# Substitutions in a nanobody against a DUF1905 domain-containing protein

Target, a DUF1905 domain-containing protein from the Patescibacteria group: MFIRSRSKIWLYSGDKAAWHFLTLSNVAAEKLKAAFKQPRRGWGSIPVIVQIGKSQWKTSVFPESKLGIFILPIKAKVRKVENIKHGRTVSFTIEVDRWK

Starting nanobody (VHH): QVQLQESGGGLVQAGGSLRLSCAASGSTFNIYAMGWYRQAPGKQRELVAAITNVDILYYANSVKGRFTISRDNAANTVYLQMNSLKPEDTAVYYCNVDIPGGPPRFRGYWGQGTQVTVSS

Backbone model:
């Protein structure tokens, strides 16, 4: 099952590294939790397969516990190949990586 | 480090309106979400409304259609427009911001709270 979502790409600038993220829509987050079938509490990520344009890769989505939202890191290589820049809106699909 | 300055609370008659403001200063470039919680006497603090840095909105069911959250990114300020107020909305309202504490973790910062009192 493929779950579709859109998000502006956003930047987190930490002390030692910058990170690029997407945020799953509320609908996508609920579908993802239902597909995974084991809600996580506290330390919890969901292994996923992500597709943006022609790029597909394995990663994890991470919960923001207060709002029940998941964020998704984007590799630099994918950003280059797909010409993704900060502040742009990106369409993507995800599915649970059941073999992770 | 983030400092929060809240304003706009007070006493209002039922059916009235108030607008809360919360301005964030300090290390604000990493703010992921801004919003409000409220706590009435004898109740647990509850999330009222929030807006993310990608404009995802949240509203508690009890305030949908009556409250509107918005933000001014240039001023790092979030607003809560509260219309059609009811005595049940009486609470201390707290501004809250979330900043990633180091992905994937999040850390919250809180205002001191502003009292909203809705009289019959």
């Amino acid at each position: 099952m493929f779950i579709r979502s859109r998000s502006k790409i956003w930047l987190y600038s930490g002390d030692k590294a910058a990170w690029h993220f997407l945020t799953l829509s509320n609908v996508a987050a609920e579908k993802l939790k239902a597909a995974f079938k084991q809600p996580r509490r506290g330390w919890g990520s969901i292994p996923v397969i992500v597709q943006i344009g022609k790029s597909q890769w394995k990663t994890s989505v991470f919960p923001e516990s207060k709002l029940g939202i998941f964020i998704l890191p984007i590799k630099a290589k994918v950003r280059k190949v797909e010409n993704i820049k900060h502040g742009r809106t990106v369409s993507f699909t995800i599915e649970v990586d059941r073999w992770k | 480090q983030v400092q929060l300055q809240e304003s706009g609370g007070g006493l209002v008659q039922a059916g009235g309106s108030l607008r809360l403001s919360c301005a964030a200063s300090g290390s604000t470039f990493n703010i992921y979400a801004m919003g409000w919680y409220r706590q009435a006497p004898g109740k647990q603090r509850e999330l009222v409304a929030a807006i993310t840095n990608v404009d995802i909105l949240y509203y508690a069911n009890s305030v949908k259609g009556r409250f509107t959250i918005s933000r001014d990114n240039a001023a790092n300020t979030v607003y809560l427009q509260m219309n059609s107020l009811k005595p049940e909305d009486t609470a201390v309202y707290y501004c809250n911001v979330d900043i990633p504490g180091g992905p994937p973790r999040f850390r919250g910062y809180w205002g001191q709270g502003t009292q909203v009192t809705v009289s019959s």

The site lies mostly on the target's strands, which present the aromatic Trp10, Tyr12, Trp19, Phe21 and Phe62, along with Glu64, Ile69 and Ile71. A target loop adds Lys66 and Leu67. The starting binder meets this surface with all three CDRs, and its numbering runs sequentially along the chain.

Every structure and outcome here is a computational prediction, untested at the bench. Each mutant is built on and compared with the reference, the best design so far.

## Mutant 1: N53Q + G108Y

N53Q + G108Y underperforms the starting design in silico. Binder Asn53 in CDR2 originally rests against target Trp10, while Gly108 in CDR3 only grazes target Lys66. The mutant cannot be placed reliably, so crowding by the larger side chains is only a guess.

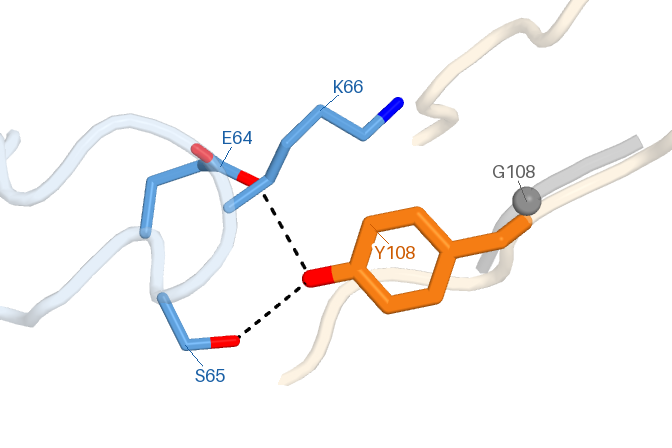
G108Y near target Glu64, Ser65 and Lys66, with the old residue gray, the new one orange and the target's residues blue. The close-ups each come from a single predicted structure, whose polar contacts are dashed; the text goes by what most predictions agree on, which may be fewer bonds.

## Mutant 2: Y58I + P104F

Y58I + P104F far outperforms the start in silico and becomes the reference. In CDR2, Ile58 reaches target Leu67, where tyrosine had no lasting contact. In CDR3, Pro104 met only target Phe62, whereas Phe104 adds Trp19, Phe21 and Pro73.

Binder Pro100 loses target Trp10 and a backbone hydrogen bond to Tyr12. The added nonpolar burial probably outweighs this, though neither substitution is isolated.

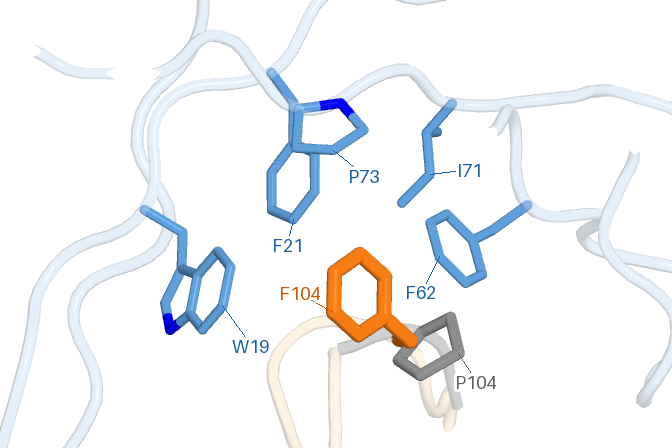
P104F among target Trp19, Phe21, Phe62, Ile71 and Pro73.

## Mutant 3: P100G + G102I

P100G + G102I underperforms by a wide margin. In the reference CDR3, Pro100 lies against target Tyr12 and Gly102 brushes it. The mutant has no dependable binding mode, perhaps because loosening one position and restricting the other reshapes the loop.

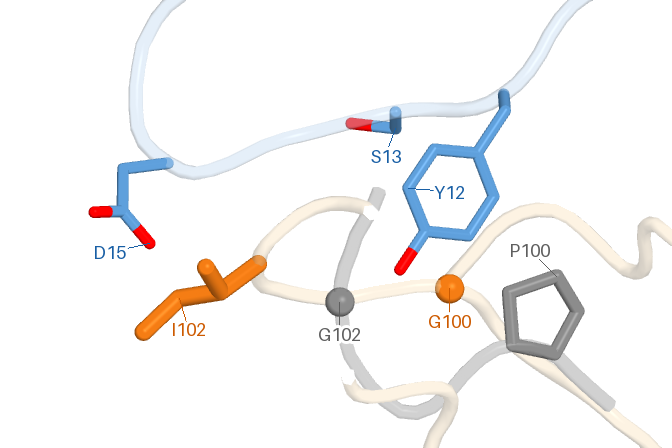
P100G + G102I near target Tyr12, Ser13 and Asp15.

## Mutant 4: I56K + I58Y + P100L + F104L

I56K + I58Y + P100L + F104L heavily underperforms in silico. The binder shifts, and its positions 56 and 58 let go of target Thr23 and Leu67. Position 100 trades target Tyr12 for Ile71, which binder Tyr32 loses, and Leu104 leaves the cluster around target Phe21 for Trp10. Removing both substitutions of mutant 2 plausibly contributes.

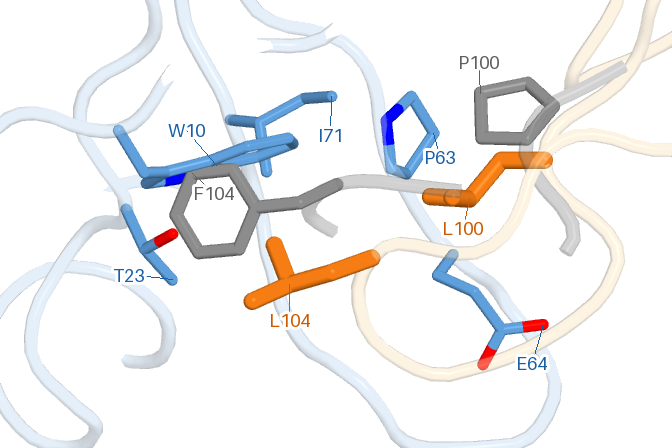
F104L + P100L near target Trp10, Glu64 and Ile71, with the old binder laid onto the new pose.

## Mutant 5: N53D + L57F

With N53D + L57F, the design greatly underperforms the reference. Binder Asn53 had contacted target Trp10, and the Leu57 backbone had hydrogen-bonded to target Asn26. A charge beside the indole may be costly, but the modelled complex is too uncertain to tell.

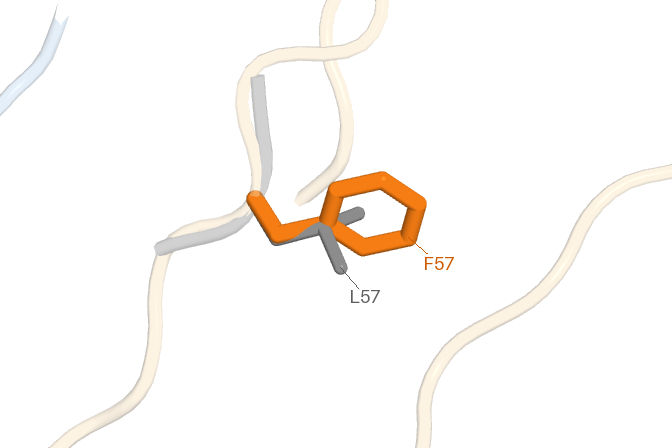
L57F laid onto the earlier design's pose, with no target residue close enough to draw.

## Mutant 6: R105E + F106P

R105E + F106P underperforms severely. In the reference, binder Arg105 has no stable partner, while Phe106 covers target Glu64 and Ile71. No reliable arrangement emerges for the mutant, so either the charge reversal or the exchange of an aromatic ring for a constrained backbone could be responsible.

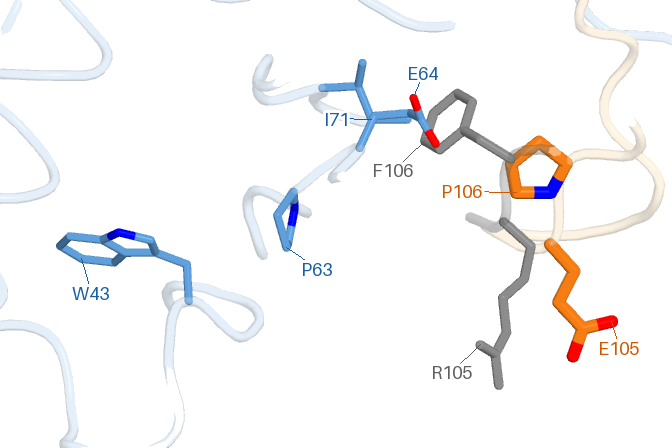
F106P + R105E near target Trp43, Pro63, Glu64 and Ile71.

## Mutant 7: A50I + D98E

In silico, A50I + D98E underperforms by a large margin. Binder Ala50 had touched target Leu67, and Asp98 had formed a salt bridge with target Lys66 close to the like-charged Glu64. Both side chains grow and may fit poorly against this loop, although the mutant's placement is unresolved.

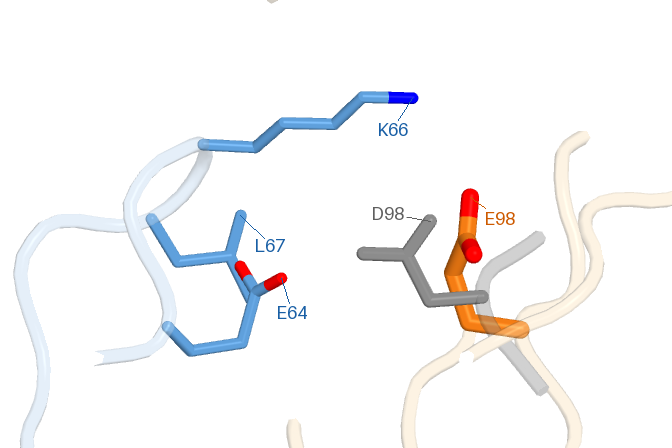
D98E near target Glu64, Lys66 and Leu67.

## Mutant 8: P103I + F106Y

P103I + F106Y strongly underperforms. Reference Pro103 sits against target Tyr12 and Trp19, and Phe106 against target Glu64 and Ile71. Proline suits aromatic faces and may set the CDR3 turn, but without a trustworthy mutant structure the cause stays open.

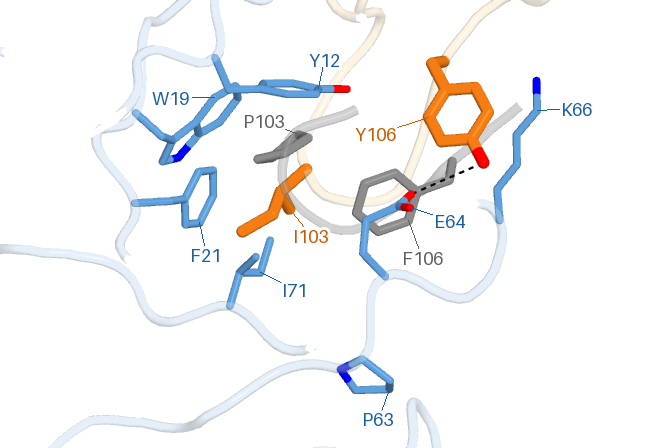
P103I + F106Y near target Tyr12, Trp19, Glu64 and Ile71.

## Mutant 9: N53P + F104P

The double proline mutant N53P + F104P far underperforms the reference. It alters the binder's contact with target Trp10 and removes the ring that spanned target Trp19, Phe21, Phe62 and Pro73. Its docking is uncertain, though a cost for losing Phe104 would agree with mutants 2 and 4.

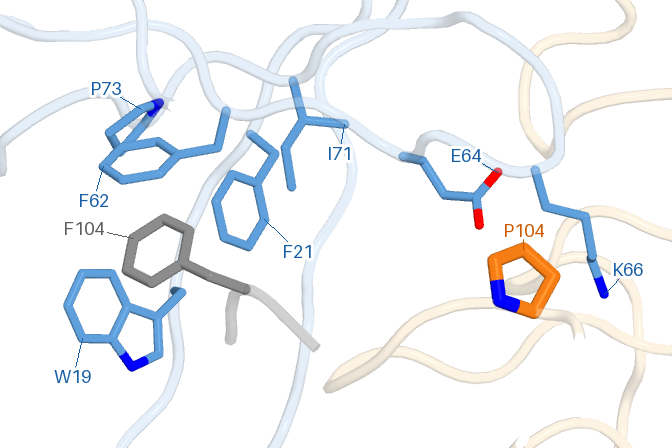
F104P laid onto the earlier design's pose, near target Trp19, Phe21, Phe62 and Pro73.

## Mutant 10: L57N + F106Y

L57N + F106Y underperforms sharply in silico. Binder Asn57 keeps the backbone hydrogen bond to target Asn26, and Tyr106 keeps target Glu64 but loses Ile71. Binder Pro103 and Phe104 also part from target Tyr12 and Trp19, respectively. This suggests a less well seated CDR3, without showing which substitution causes it.

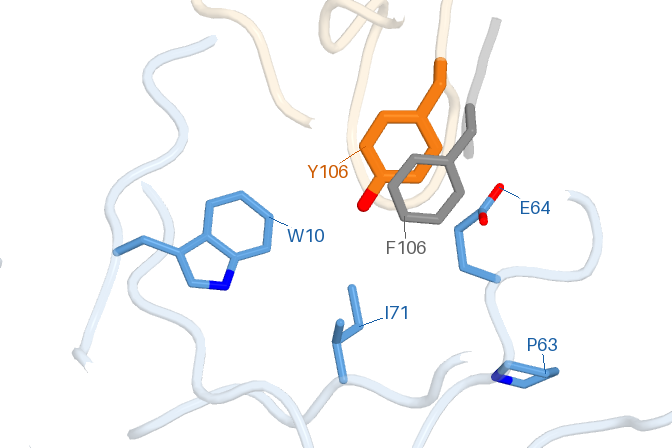
F106Y near target Trp10, Pro63, Glu64 and Ile71.

## Mutant 11: P100M + G101T

P100M + G101T outperforms the reference in silico and replaces it. Where binder Pro100 met only target Tyr12, Met100 spreads across Trp10, Tyr12 and Phe21. Binder Thr101 makes a backbone hydrogen bond to target Tyr12, which glycine had hardly reached. Flexible, nonpolar methionine probably moulds well to these rings, though both substitutions may contribute.

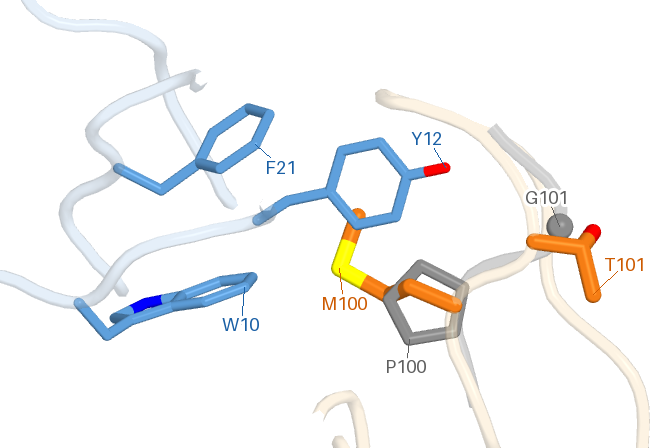
P100M + G101T beside target Trp10, Tyr12 and Phe21.

## Mutant 12: N30H + Y32M + N53M + D98E

N30H + Y32M + N53M + D98E underperforms the new reference. Binder His30 preserves the contacts with target Tyr12 and Ser13, and Met53 stays on target Trp10. In CDR1, however, Met32 retains only target Trp10, where tyrosine also covered Glu64, Ile69 and Ile71.

Binder Glu98 remains near target Glu64 without the salt bridge to Lys66, and binder Tyr37 and Asn96 lose that lysine too. Either set of losses could explain the result.

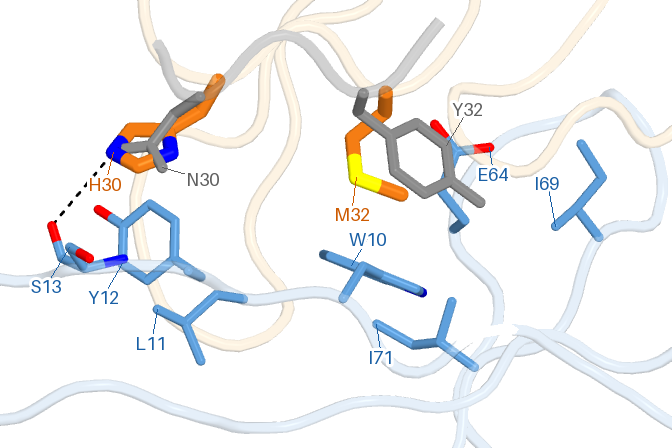
Y32M + N30H near target Trp10, Tyr12, Ser13, Glu64, Ile69 and Ile71.

## Mutant 13: Y32F + F106Y

Y32F + F106Y outperforms in silico and is carried forward. Binder position 32 still covers target Trp10, Glu64, Ile69 and Ile71, and position 106 meets target Glu64 before and after. The only gain is binder Ile58 against target Ile69, so the contacts explain little. F106Y also appears in mutants 8 and 10, suggesting that those failures depend on the accompanying substitutions or the earlier background.

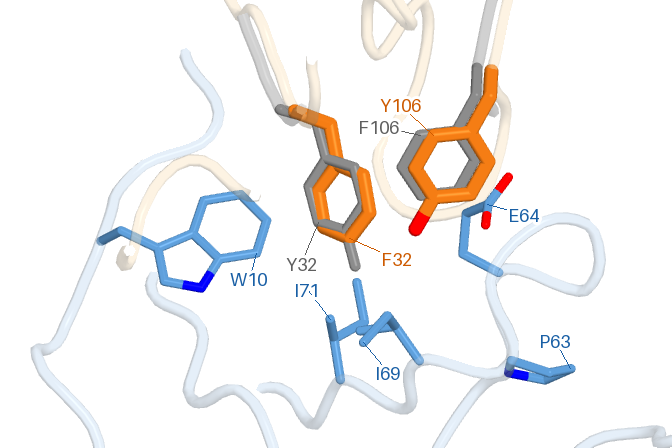
Y32F + F106Y beside target Trp10, Pro63, Glu64, Ile69 and Ile71.

## Mutant 14: L57V + P103R

L57V + P103R roughly matches the reference and is not kept. Binder Val57 retains the hydrogen bond to target Asn26, as expected for a backbone contact. Arg103 holds target Trp19 but not Tyr12, and binder Phe104 loses Trp19. Arginine can lie along an indole, which may compensate.

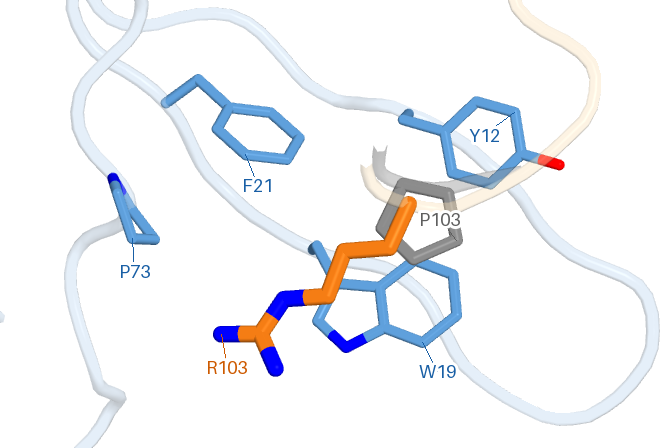
P103R near target Tyr12, Trp19, Phe21 and Pro73.

## Mutant 15: A33L + Y106W

A33L + Y106W comes out about level in silico, so the reference stands. Binder Leu33 contacts target Leu67 and Ile69, where alanine only skimmed Leu67, and Trp106 adds target Pro63 and Ile71. Losses elsewhere may cancel these gains: binder Ala50 leaves target Leu67, Phe104 leaves target Ile71, and Thr101 drops its bond to target Tyr12.

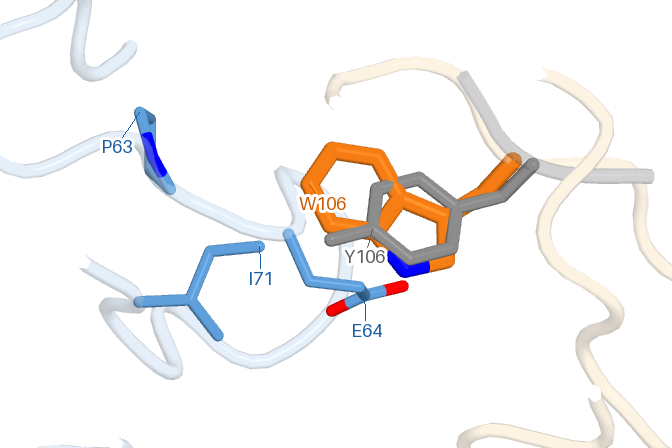
Y106W beside target Pro63, Glu64 and Ile71.

## Mutant 16: I56T + D98Y + G102A + G108D

I56T + D98Y + G102A + G108D outperforms in silico and becomes the reference. Binder Tyr98 replaces a like charge near target Glu64 with a hydrogen bond, and lies against Glu64, Lys66 and Leu67. The salt bridge to target Lys66 passes to binder Asp108, where glycine had no firm contact. Relieving repulsion while keeping the lysine paired is a plausible explanation, though no substitution is isolated.

Binder position 56 moves from target Thr23 to Ile69, and position 102 loses its backbone bond to target Tyr12. Binder Phe32 gains target Leu67 as Ala50 loses it, Tyr37 replaces Asn96 in hydrogen-bonding target Lys66, and Phe104 leaves target Pro73.

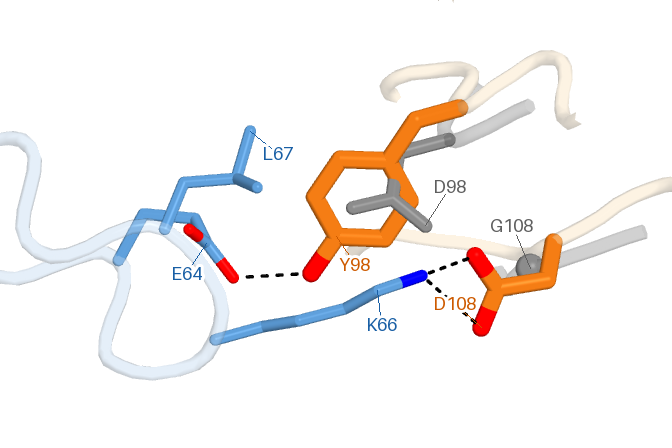
D98Y + G108D beside target Glu64, Lys66 and Leu67.

## Mutant 17: M100L + F104Y

M100L + F104Y performs on a par with the reference and is not adopted. Binder Leu100 keeps target Trp10 and Tyr12 but misses Phe21, while Tyr104 keeps target Phe21, Phe62 and Ile71 but misses Trp19. Binder Asn30 settles against target Ser13, and binder Phe32 and Leu47 lose target Glu64 and Leu67, respectively. Similar side-chain chemistry apparently suffices despite these losses.

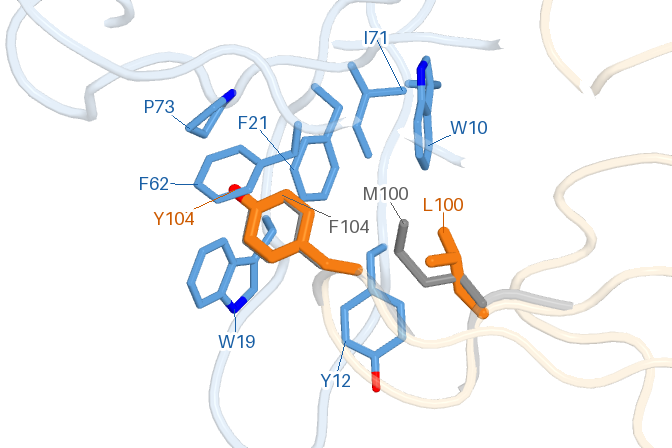
F104Y + M100L among target Trp10, Tyr12, Trp19, Phe21 and Phe62.

## The final design

The best design overall is mutant 16: QVQLQESGGGLVQAGGSLRLSCAASGSTFNIFAMGWYRQAPGKQRELVAAITNVDTLIYANSVKGRFTISRDNAANTVYLQMNSLKPEDTAVYYCNVYIMTAPFRYRDYWGQGTQVTVSS

It carries Y32F + I56T + Y58I + D98Y + P100M + G101T + G102A + P104F + F106Y + G108D. It far outperforms the start in silico, and its interface is predicted with confidence.

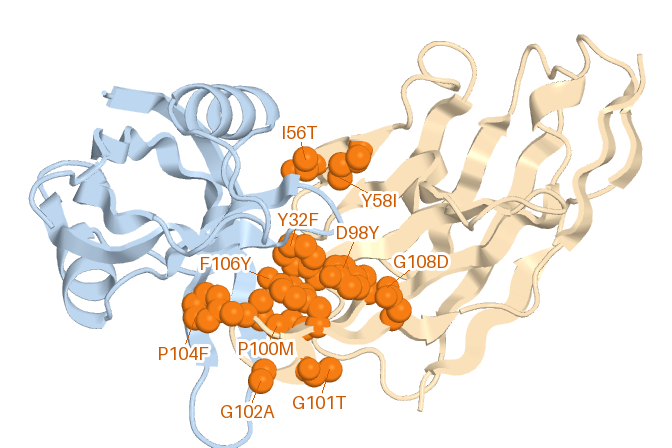
The final complex, with the target pale blue, the binder pale orange and side chains that differ from the start as orange spheres.

## What this target wants

The predictions favor nonpolar cover of the target's aromatic strands by CDR3: an aromatic ring at binder position 104, methionine or leucine at 100, and proline at 103, where arginine is also tolerated. In CDR1, they favor a ring at 32 bridging target Trp10, Ile69 and Ile71. In the modelled CDR2, Thr56 and Ile58 meet target Ile69, and the backbone at 57 bonds to target Asn26.

Around target Glu64 and Lys66, the favored binder has tyrosine at 98, aspartate at 108 to pair with the lysine, and an aromatic residue at 106.

The predictions argue against glutamate at binder position 98, glycine at 100, loss of the rings at 32, 104 or 106, and replacement of Asn53. Each of these is tested only alongside other substitutions, so the individual warnings remain inferences.